# Reading an Antibody Interface on a Bacterial DUF86 Domain-Containing Protein

## The two sequences

The target is a DUF86 domain-containing protein from bacteria; the chain shown may be one domain of it.

Target sequence: MSKNYTKQDSIILNLQRACEACIDLAMHIVAEQKFGLPQHSRDAFSLLEEHGVISSAVSKKMKAMVGFRNIAVHDYQQLNLGILQAIVEHHLDDFKQFTKAILDYAKKNS

The binder is an antibody Fv, a heavy-chain and a light-chain variable domain.

Starting design: VH: QVQLQESGPGLVKPSETLSLTCSISGVSIDNELWSWIRQSPGKGLEWIGYIFYSGFALYNPSLKSRLTISVDTSKNQFSLKITSVTAADTAVYYCASIHLKRGTGLDYWGQGTPVTVSS VL: EIVLTQSPATLSVSPGGRASLSCRASQSIDNYLSWYQQKPGQAPRLVIYGASNRATDISPRFSGSRSGTDFNLTISRMQSGDFAVYFCQQSSGGSLTFGQGTKLEIK

This is the structural model for those sequences.
């Protein structure tokens, strides 16, 4: 019981930080390029997709991971650590793909 | 009421692809894991794999090379394909739900659909 | 691969009696063990999750316990509806595996 809390807290914290960084990048580009006025973080990913900054595949994965982050934060006491870790680890590359798309866009439009 | 229902052909020829769909009603496919399980007289209950609506899937390592599980959120369905089937794939196939919030018991089960692999 | 070994293969119990079913894991799985009841022609039904928590609408006559890698399901005051096949299942590490089952039959 107690050992799982420390590892689980680290996994959740890393998920939160990755999601927040990607949301901040998305919001920054949307505001800088004047793509629109997002009401929620997921709107920012949709606006980036609509303007060709990220693919529909990347947009879908980012929105899903933000949704999963909300579940993990609110219900973490009851989550299976092995499943939580497997989902997070499988999607680590999605955050990297997003970051690369943002960097490629910024380089091209600088 | 939450209901899961398997559908697909009950007879599949060897070397062909087994294809099943699970239709979900009474609950959204979002934020849960959805699993396929099969049962045969020789092997008992065998976990095939599960999928999260994000597209993340985890498969039984012994079957992984022949498996695809996919989700269609617009139809509230998830599906199973097993390629290159043999007589060893003859079983009753179940779909079931896994609640992320509760220790990963398989809470809701379909009634099961028998699949026979035979010439 | 985590292997679950159930014993005995068959257990005969008189109505009103007490049954104790065993499931041993080949390595530590923490509390990530569930028990299922299956009657002929039916899908399995979740009875216990997290080693010791009863699923919704399961009688308090059902009790789960853990000692290390040894898990037990106990059914007291056996009723006609309790005679079935019981499976254990682990979910440690993300992958799922099942035990081979214990048939609980009328003595």
């Amino acid at each position: 019981m107690s050992k799982n809390y420390t590892k689980q807290d680290s996994i959740i914290l890393n998920l939160q930080r990755a999601c927040e960084a990607c949301i901040d990048l998305a919001m920054h580009i949307v505001a800088e390029q004047k793509f629109g006025l997002p009401q929620h973080s997921r709107d920012a990913f949709s606006l980036l997709e609509e303007h060709g900054v990220i693919s529909s595949a990347v947009s879908k994965k980012m929105k899903a991971m933000v949704g999963f982050r909300n579940i993990a934060v609110h219900d973490y006491q009851q989550l299976n650590l092995g499943i939580l870790q497997a989902i997070v680890e499988h999607h680590l590359d999605d955050f990297k793909q997003f970051t690369k798309a943002i960097l490629d866009y910024a380089k091209k439009n600088s | 009421q939450v209901q899961l229902q398997e559908s697909g052909p009950g007879l599949v020829k060897p070397s062909e692809t087994l294809s099943l769909t699970c239709s979900i009603s009474g609950v959204s496919i979002d934020n849960e894991l959805w699993s396929w399980i099969r049962q045969s007289p020789g092997k008992g209950l065998e976990w095939i794999g599960y999928i999260f609506y994000s597209g993340f899937a985890l498969y039984n390592p012994s079957l992984k090379s022949r498996l695809t599980i996919s989700v269609d959120t617009s139809k509230n369905q998830f599906s199973l394909k097993i390629t290159s089937v043999t007589a060893a794939d003859t079983a009753v196939y179940y779909c079931a739900s896994i609640h992320l919030k509760r220790g990963t018991g398989l809470d809701y089960w379909g009634q099961g659909t028998p699949v026979t692999v035979s010439s | 691969e985590i292997v679950l070994t159930q014993s005995p293969a068959t257990l005969s119990v008189s109505p009103g009696g007490r049954a104790s079913l065993s499931c041993r894991a080949s390595q530590s799985i923490d509390n990530y063990l569930s028990w299922y009841q299956q009657k002929p022609g039916q899908a399995p039904r979740l009875v216990i999750y997290g080693a010791s928590n009863r699923a919704t609408d399961i009688s308090p006559r059902f009790s789960g316990s853990r000692s290390g890698t040894d898990f037990n399901l106990t059914i007291s005051r056996m009723q006609s509806g309790d005679f079935a096949v019981y499976f254990c299942q682990q979910s440690s590490g993300g992958s799922l595996t099942f035990g081979q089952g214990t048939k609980l039959e009328i003595k």

Residues are numbered sequentially along each chain. Both the structures and the binding outcomes here are computed, and no experiment has yet tested them.

## The site

The starting design sits on a mostly helical surface with a short loop at one edge. On the target's helices, Phe68, Ile83, Ala86 and Ile87 offer a greasy patch, bordered by His90, His91 and Asp75. Leu79 and Asn80 form the loop.

The heavy chain covers the greasy patch. Leu33 and Tyr50 rest against Ile83, Phe52 reaches Phe68 and Ile87, and Phe56 lies among Ala86, Ile87, His90 and His91. Ser54 hydrogen-bonds to His91, and Lys101 forms a salt bridge with Asp75. The light chain holds the loop: Tyr32 touches Asn80 and hydrogen-bonds to the backbone of Leu81, while Ser91 hydrogen-bonds to Asn80.

Each trial below is compared with the incumbent, the best design so far.

## CDR-H1 and CDR-L1

Trial 1. Scoring heavy-chain N31E + light-chain Y32P suggests poorer predicted binding to the target, so the incumbent stays. Light-chain Tyr32 gives up both its contact with Asn80 and its hydrogen bond to Leu81, and Pro32 replaces neither. Heavy-chain Asn31 only grazes Ile71, and Glu31 loses even that. The likely reason is that proline has neither the ring nor the hydroxyl of tyrosine.

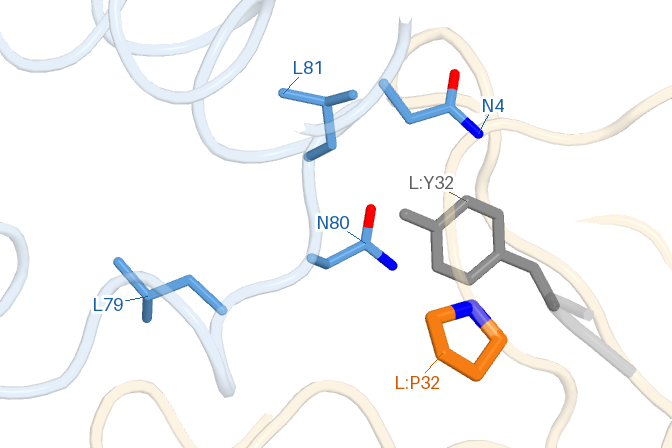
Light-chain Y32P beside target residues Asn4, Leu79, Asn80 and Leu81, with the old side chain in gray, the new one in orange and the target's residues in blue. These views use one predicted model apiece and draw its polar contacts as dashes; the text follows the consensus of the predictions, so the two can differ.

## CDR-H2 over the helices

Trial 2. The complex formed by the target and the binder bearing heavy-chain Y53V + S54L is likely looser than with the incumbent, which is kept. Ser54 loses its hydrogen bond to His91, and Leu54 merely grazes Lys60 and Ala64. Val53 still grazes Ala64 but no longer reaches Gly67. Leucine cannot hydrogen-bond through its side chain, which may explain part of the drop.

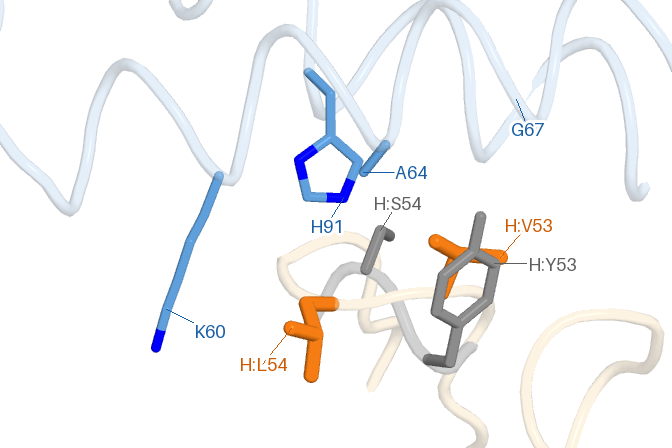
Heavy-chain S54L and Y53V near target residues Lys60, Ala64, Gly67 and His91.

Trial 3. Here is the call for heavy-chain Y50F + S54Y: predicted binding is far down, and the incumbent stays. In the incumbent, Tyr50 lies against Ile83 and Ser54 bonds to His91. The model does not place the new side chains reliably, so their contacts cannot explain the result.

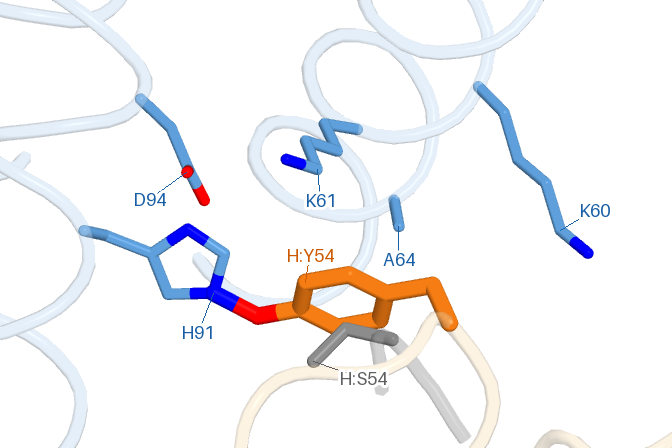
Heavy-chain S54Y near target residues Lys60, Lys61, Ala64, His91 and Asp94.

Trial 4. Heavy-chain Y50S + F56G — predicted call: much worse. The incumbent is unchanged. The swaps replace two aromatic side chains, Tyr50 against Ile83 and Phe56 among Ala86, Ile87, His90 and His91. Again the new arrangement is too uncertain to read, but losing that much nonpolar surface over a greasy patch is a plausible cause.

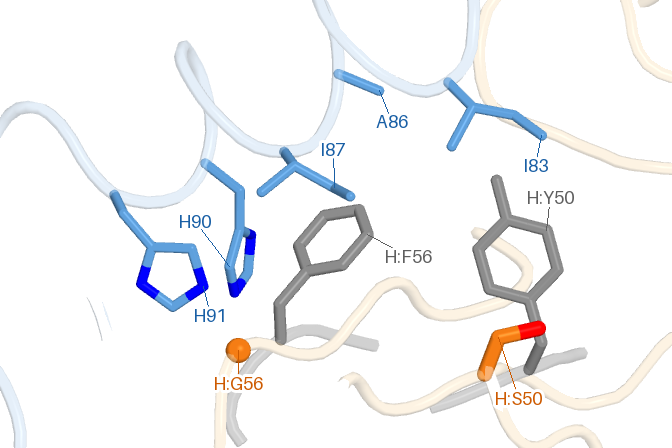
Heavy-chain F56G and Y50S near target residues Ile83, Ala86, Ile87, His90 and His91.

Trial 5. Scoring heavy-chain E32R + F56L suggests better predicted binding to the target, and both swaps carry forward. Leu56 now sits among Ala64, Met65, Phe68, Ile87 and His91, whereas Phe56 touched Ala86, Ile87, His90 and His91. The whole binder shifts: Tyr50 adds Ile87, Phe52 adds Ile71, and Ser54 trades His91 for a hydrogen bond to the backbone of Ala64. Light-chain Tyr32 loses its bond to Leu81. Neither Glu32 nor Arg32 touches the target steadily. Leucine is smaller than phenylalanine yet still greasy, which may suit this pocket, though the two swaps were not separated.

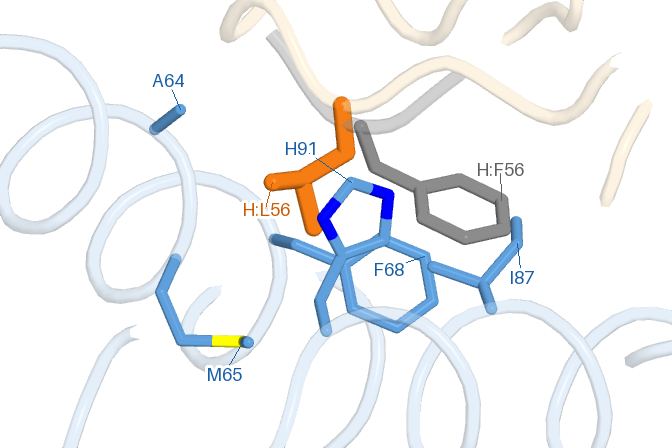
Heavy-chain F56L near target residues Ala64, Met65, Phe68, Ile87 and His91, with the old binder laid onto the new pose.

## Position 50 and the surrounding loops

Trial 6. The complex formed by the target and the binder bearing heavy-chain Y50L + R102S is likely looser than with the incumbent, which remains. Tyr50 lies against Ile83 and Ile87; Leu50 just grazes Ile87. At position 102, both arginine and serine only skim Gln78. Leucine's smaller, ringless side chain probably covers less of the isoleucine pair.

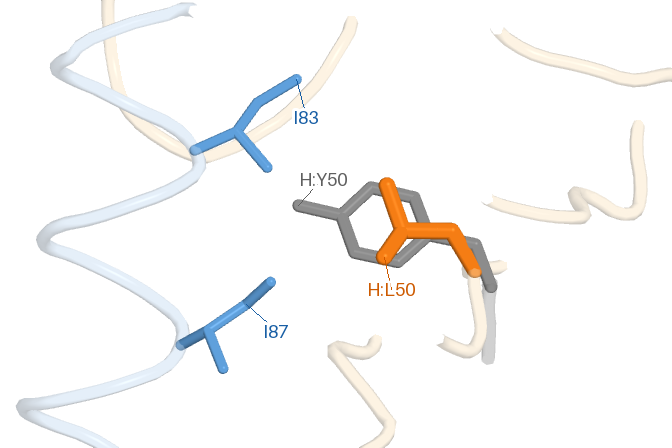
Heavy-chain Y50L near target residues Ile83 and Ile87.

Trial 7. Here is the call for heavy-chain Y50W + F52R: predicted binding is far down, so neither swap is kept. Before the change, Tyr50 meets Ile83 and Ile87, and Phe52 meets Phe68 and Ile71. The replacements have no dependable placement. Putting a charged arginine where phenylalanine met greasy residues is a likely part of the penalty.

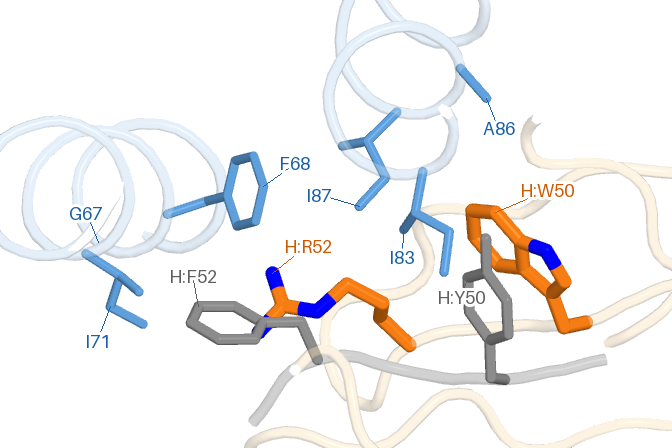
Heavy-chain F52R and Y50W near target residues Gly67, Phe68, Ile71, Ile83, Ala86 and Ile87.

Trial 8. Heavy-chain D30N + light-chain G94H — predicted call: worse. The incumbent holds. Light-chain Gly94 skims Gly82, Ile83 and Ala86, while His94 rests against Glu89 and hydrogen-bonds to it. Heavy-chain residue 30 has no steady contact either way. The contacts do not explain this result: a hydrogen bond is gained, yet the prediction falls.

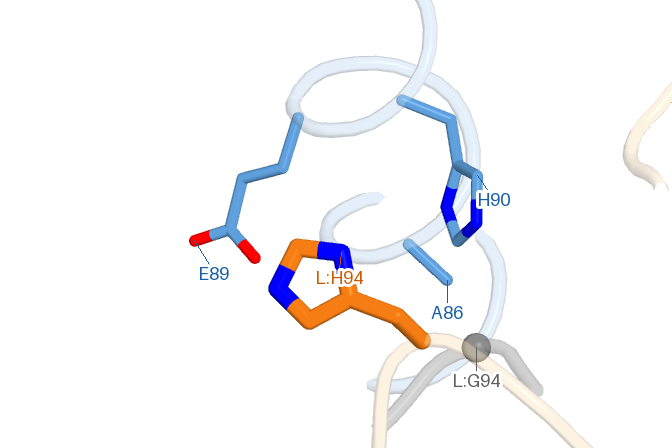
Light-chain G94H near target residues Ala86, Glu89 and His90, with the old binder laid onto the new pose.

Trial 9. Scoring heavy-chain L33G + S54H suggests poorer predicted binding to the target, and the incumbent stays. Leu33 covers Ile83, but Gly33 touches nothing steadily. Ser54 loses its bond to the Ala64 backbone, and His54 only skims Lys60. Phe52 moves to Ile83 and Ile87, abandoning Phe68 and Ile71. Glycine has no side chain to cover Ile83, which probably contributes.

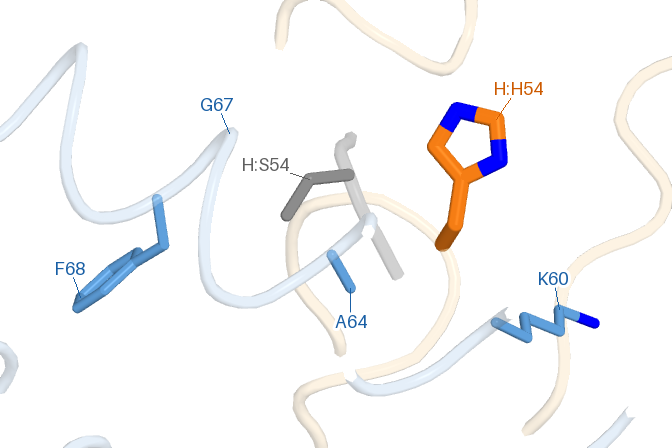
Heavy-chain S54H near target residues Lys60, Ala64, Gly67 and Phe68.

Trial 10. The complex formed by the target and the binder bearing heavy-chain Y50W + light-chain Y32S is likely much looser than with the incumbent, which is retained. Trp50 keeps Ile87 but loses Ile83. Light-chain Ser32 no longer reaches Asn80, and Ser91 loses its backbone hydrogen bond to that same residue. Serine is probably too small to replace tyrosine at the loop, but the pair cannot be split.

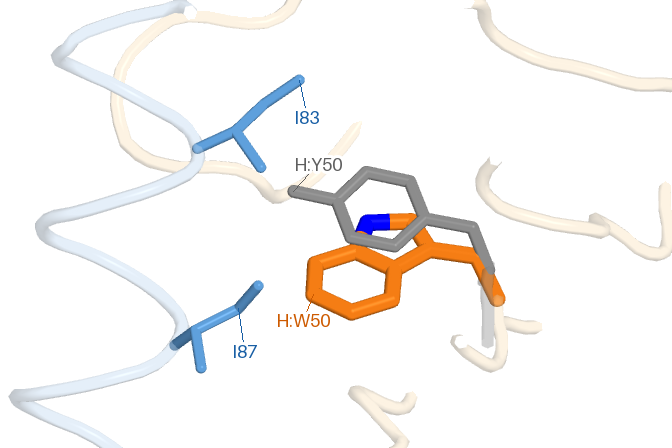
Heavy-chain Y50W near target residues Ile83 and Ile87.

## Positions 50 to 56 of CDR-H2

Trial 11. Here is the call for heavy-chain F52A + S54D: predicted binding is far down, and the incumbent stands. Phe52 touches Phe68 and Ile71; Ala52 has no steady contact. Asp54 still lies near Ala64, adds Phe68, and hydrogen-bonds to the backbone of Phe68 instead of Ala64. Since position 54 stays engaged, the loss of the large ring at 52 is the likelier problem.

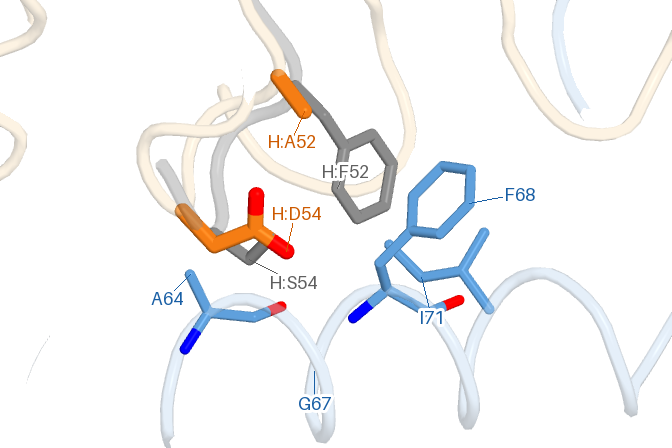
Heavy-chain S54D and F52A near target residues Ala64, Gly67, Phe68 and Ile71.

Trial 12. Heavy-chain S54E + light-chain G93T — predicted call: better. Both swaps carry forward. Ser54 gives up its hydrogen bond to the Ala64 backbone and its contacts with Ala64 and Gly67, while Glu54 lightly touches Lys60. Elsewhere, Phe52 gains Gly67, and Leu100 exchanges Leu79 for Phe68. Light-chain residue 93 skims Gly82 and Ala86 before and after. Glutamate's negative charge near the target's positive lysine may help.

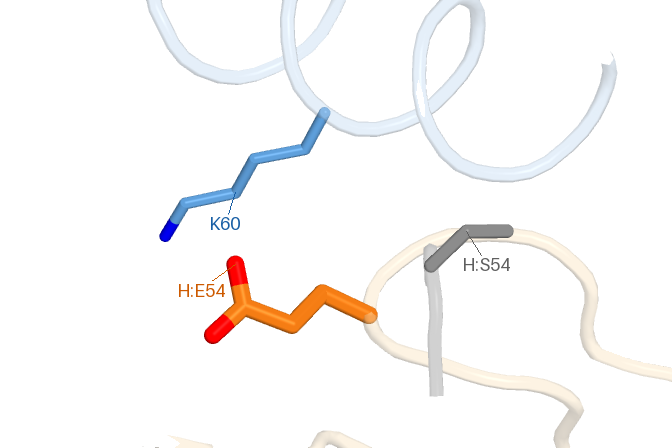
Heavy-chain S54E near target residue Lys60, with the old binder laid onto the new pose.

Trial 13. Scoring heavy-chain Y50N + Y53S suggests much poorer predicted binding to the target, so the incumbent stays. Tyr50 touches Ile87, but Asn50 touches nothing steadily. Ser53 just grazes Ala64, where Tyr53 had firmer contact. New contacts from Asn31 to Ile71 and from Leu58 to Ala86 do not rescue the prediction. Asparagine is small and polar, a poor match for isoleucine.

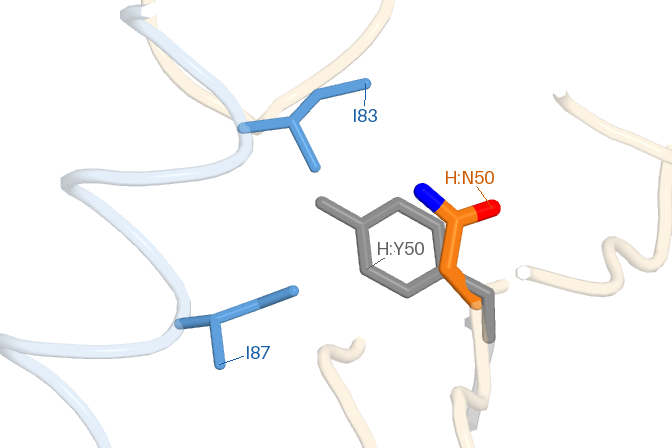
Heavy-chain Y50N near target residues Ile83 and Ile87.

Trial 14. The complex formed by the target and the binder bearing heavy-chain L56Y + K101A is likely much looser than with the incumbent, which is kept. Tyr56 has the same neighbors as Leu56: Ala64, Met65, Phe68, Ile87 and His91. Ala101 rests against Asp75, whereas Lys101 skims Asp75, Gln78, Leu79 and Asn80. The contact lists hardly account for so large a drop, though alanine does remove a positive charge near Asp75.

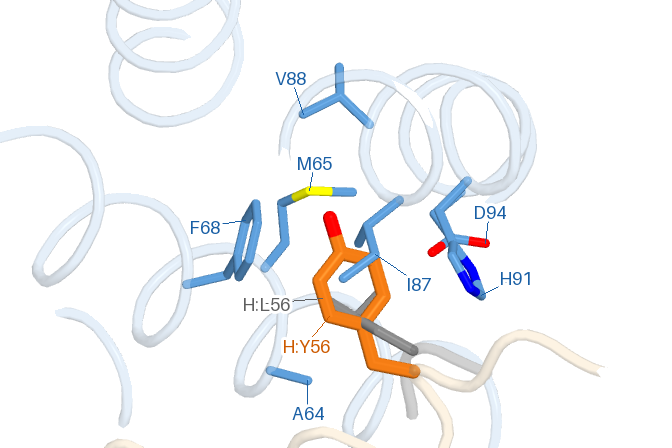
Heavy-chain L56Y near target residues Ala64, Met65, Phe68, Ile87, Val88, His91 and Asp94.

## CDR-L1, CDR-H3 and CDR-H2 again

Trial 15. Here is the call for light-chain D30L + N31F: predicted binding is flat, and the incumbent stays. Neither original residue touches the target steadily. Leu30 grazes Asn4 and Phe31 rests against Met1, near the start of the target chain. Extra greasy contact here appears to add little.

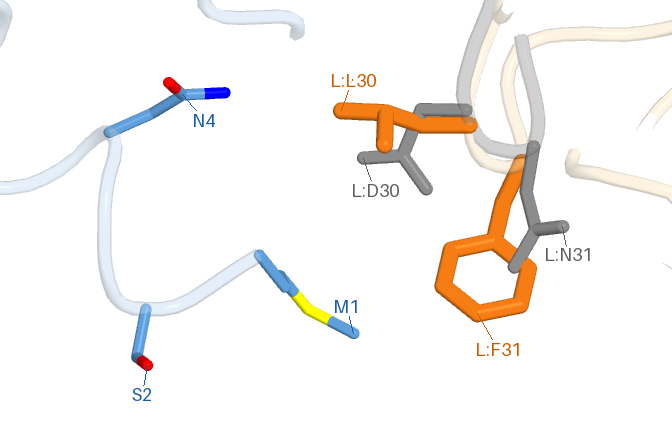
Light-chain N31F and D30L near target residues Met1, Ser2 and Asn4.

Trial 16. Heavy-chain Y53G + I98Y — predicted call: better. Both swaps carry forward. Ile98 has no steady contact, whereas Tyr98 reaches Ile83. Gly53 only grazes Ala64, which Tyr53 had touched more firmly. Asn31 gains Ile71, and Leu100 gains Leu79. The new aromatic contact at Ile83 plausibly outweighs what is lost at position 53.

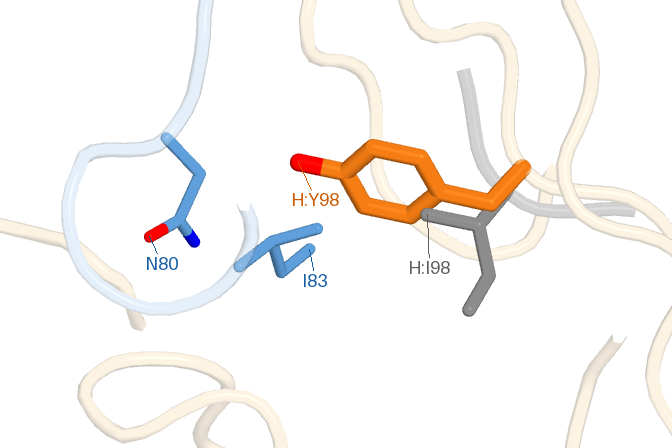
Heavy-chain I98Y near target residues Asn80 and Ile83.

Trial 17. Scoring heavy-chain F52L + L56F suggests much poorer predicted binding to the target, and the incumbent stays. Leu52 keeps Phe68 and Ile71 but loses Ala64 and Gly67. Phe56 retains every neighbor of Leu56. Asn31, Glu54 and Leu100 lose their contacts with Ile71, Lys60 and Phe68, respectively. The two greasy side chains seem not to be interchangeable, perhaps because their sizes differ.

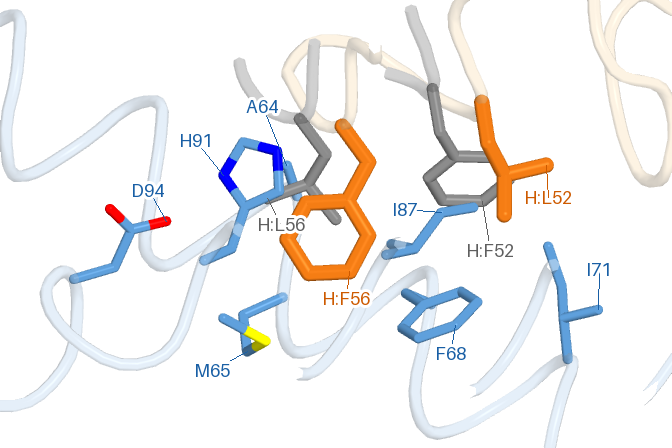
Heavy-chain L56F and F52L near target residues Ala64, Met65, Phe68, Ile71, Ile87, His91 and Asp94.

## The finished design

The overall best is the design from trial 16. It carries heavy-chain E32R, Y53G, S54E, F56L and I98Y, plus light-chain G93T, and is predicted to bind far better than the start.

Final design: VH: QVQLQESGPGLVKPSETLSLTCSISGVSIDNRLWSWIRQSPGKGLEWIGYIFGEGLALYNPSLKSRLTISVDTSKNQFSLKITSVTAADTAVYYCASYHLKRGTGLDYWGQGTPVTVSS VL: EIVLTQSPATLSVSPGGRASLSCRASQSIDNYLSWYQQKPGQAPRLVIYGASNRATDISPRFSGSRSGTDFNLTISRMQSGDFAVYFCQQSSTGSLTFGQGTKLEIK

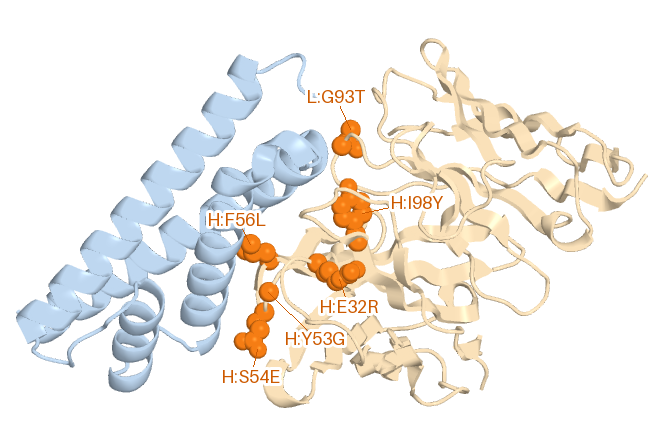
The whole final complex, with the target in pale blue, the binder in pale orange and the side chains that differ from the start as orange spheres.

## What this target wants from a binder

The predictions favor a greasy heavy-chain surface over the target's helices. Position 52 wants phenylalanine: arginine, alanine and leucine all came with large predicted losses, though always beside another swap. Position 50 favors tyrosine over every replacement tried, again always in pairs. Position 56 needs a greasy side chain of the right size; leucine arrived with a gain, while glycine, tyrosine and a return to phenylalanine came with large losses. Leu33 and Tyr98 add cover at Ile83.

At the edges, polarity matters more. Glutamate at heavy-chain position 54 suits the neighborhood of Lys60, although its gain came with a light-chain swap, and aspartate, tested alongside the loss of Phe52, did not share it. Lys101 is worth keeping near Asp75, with the caution that its removal was never tested alone. On the light chain, Tyr32 and Ser91 hold the Asn80 loop, and both replacements of Tyr32 accompanied predicted losses.

What to avoid is shrinking or charging the central greasy positions, or judging a swap by its contact count alone. His94 on the light chain gained a hydrogen bond and Tyr56 on the heavy chain kept all its neighbors, yet both designs were predicted to be worse.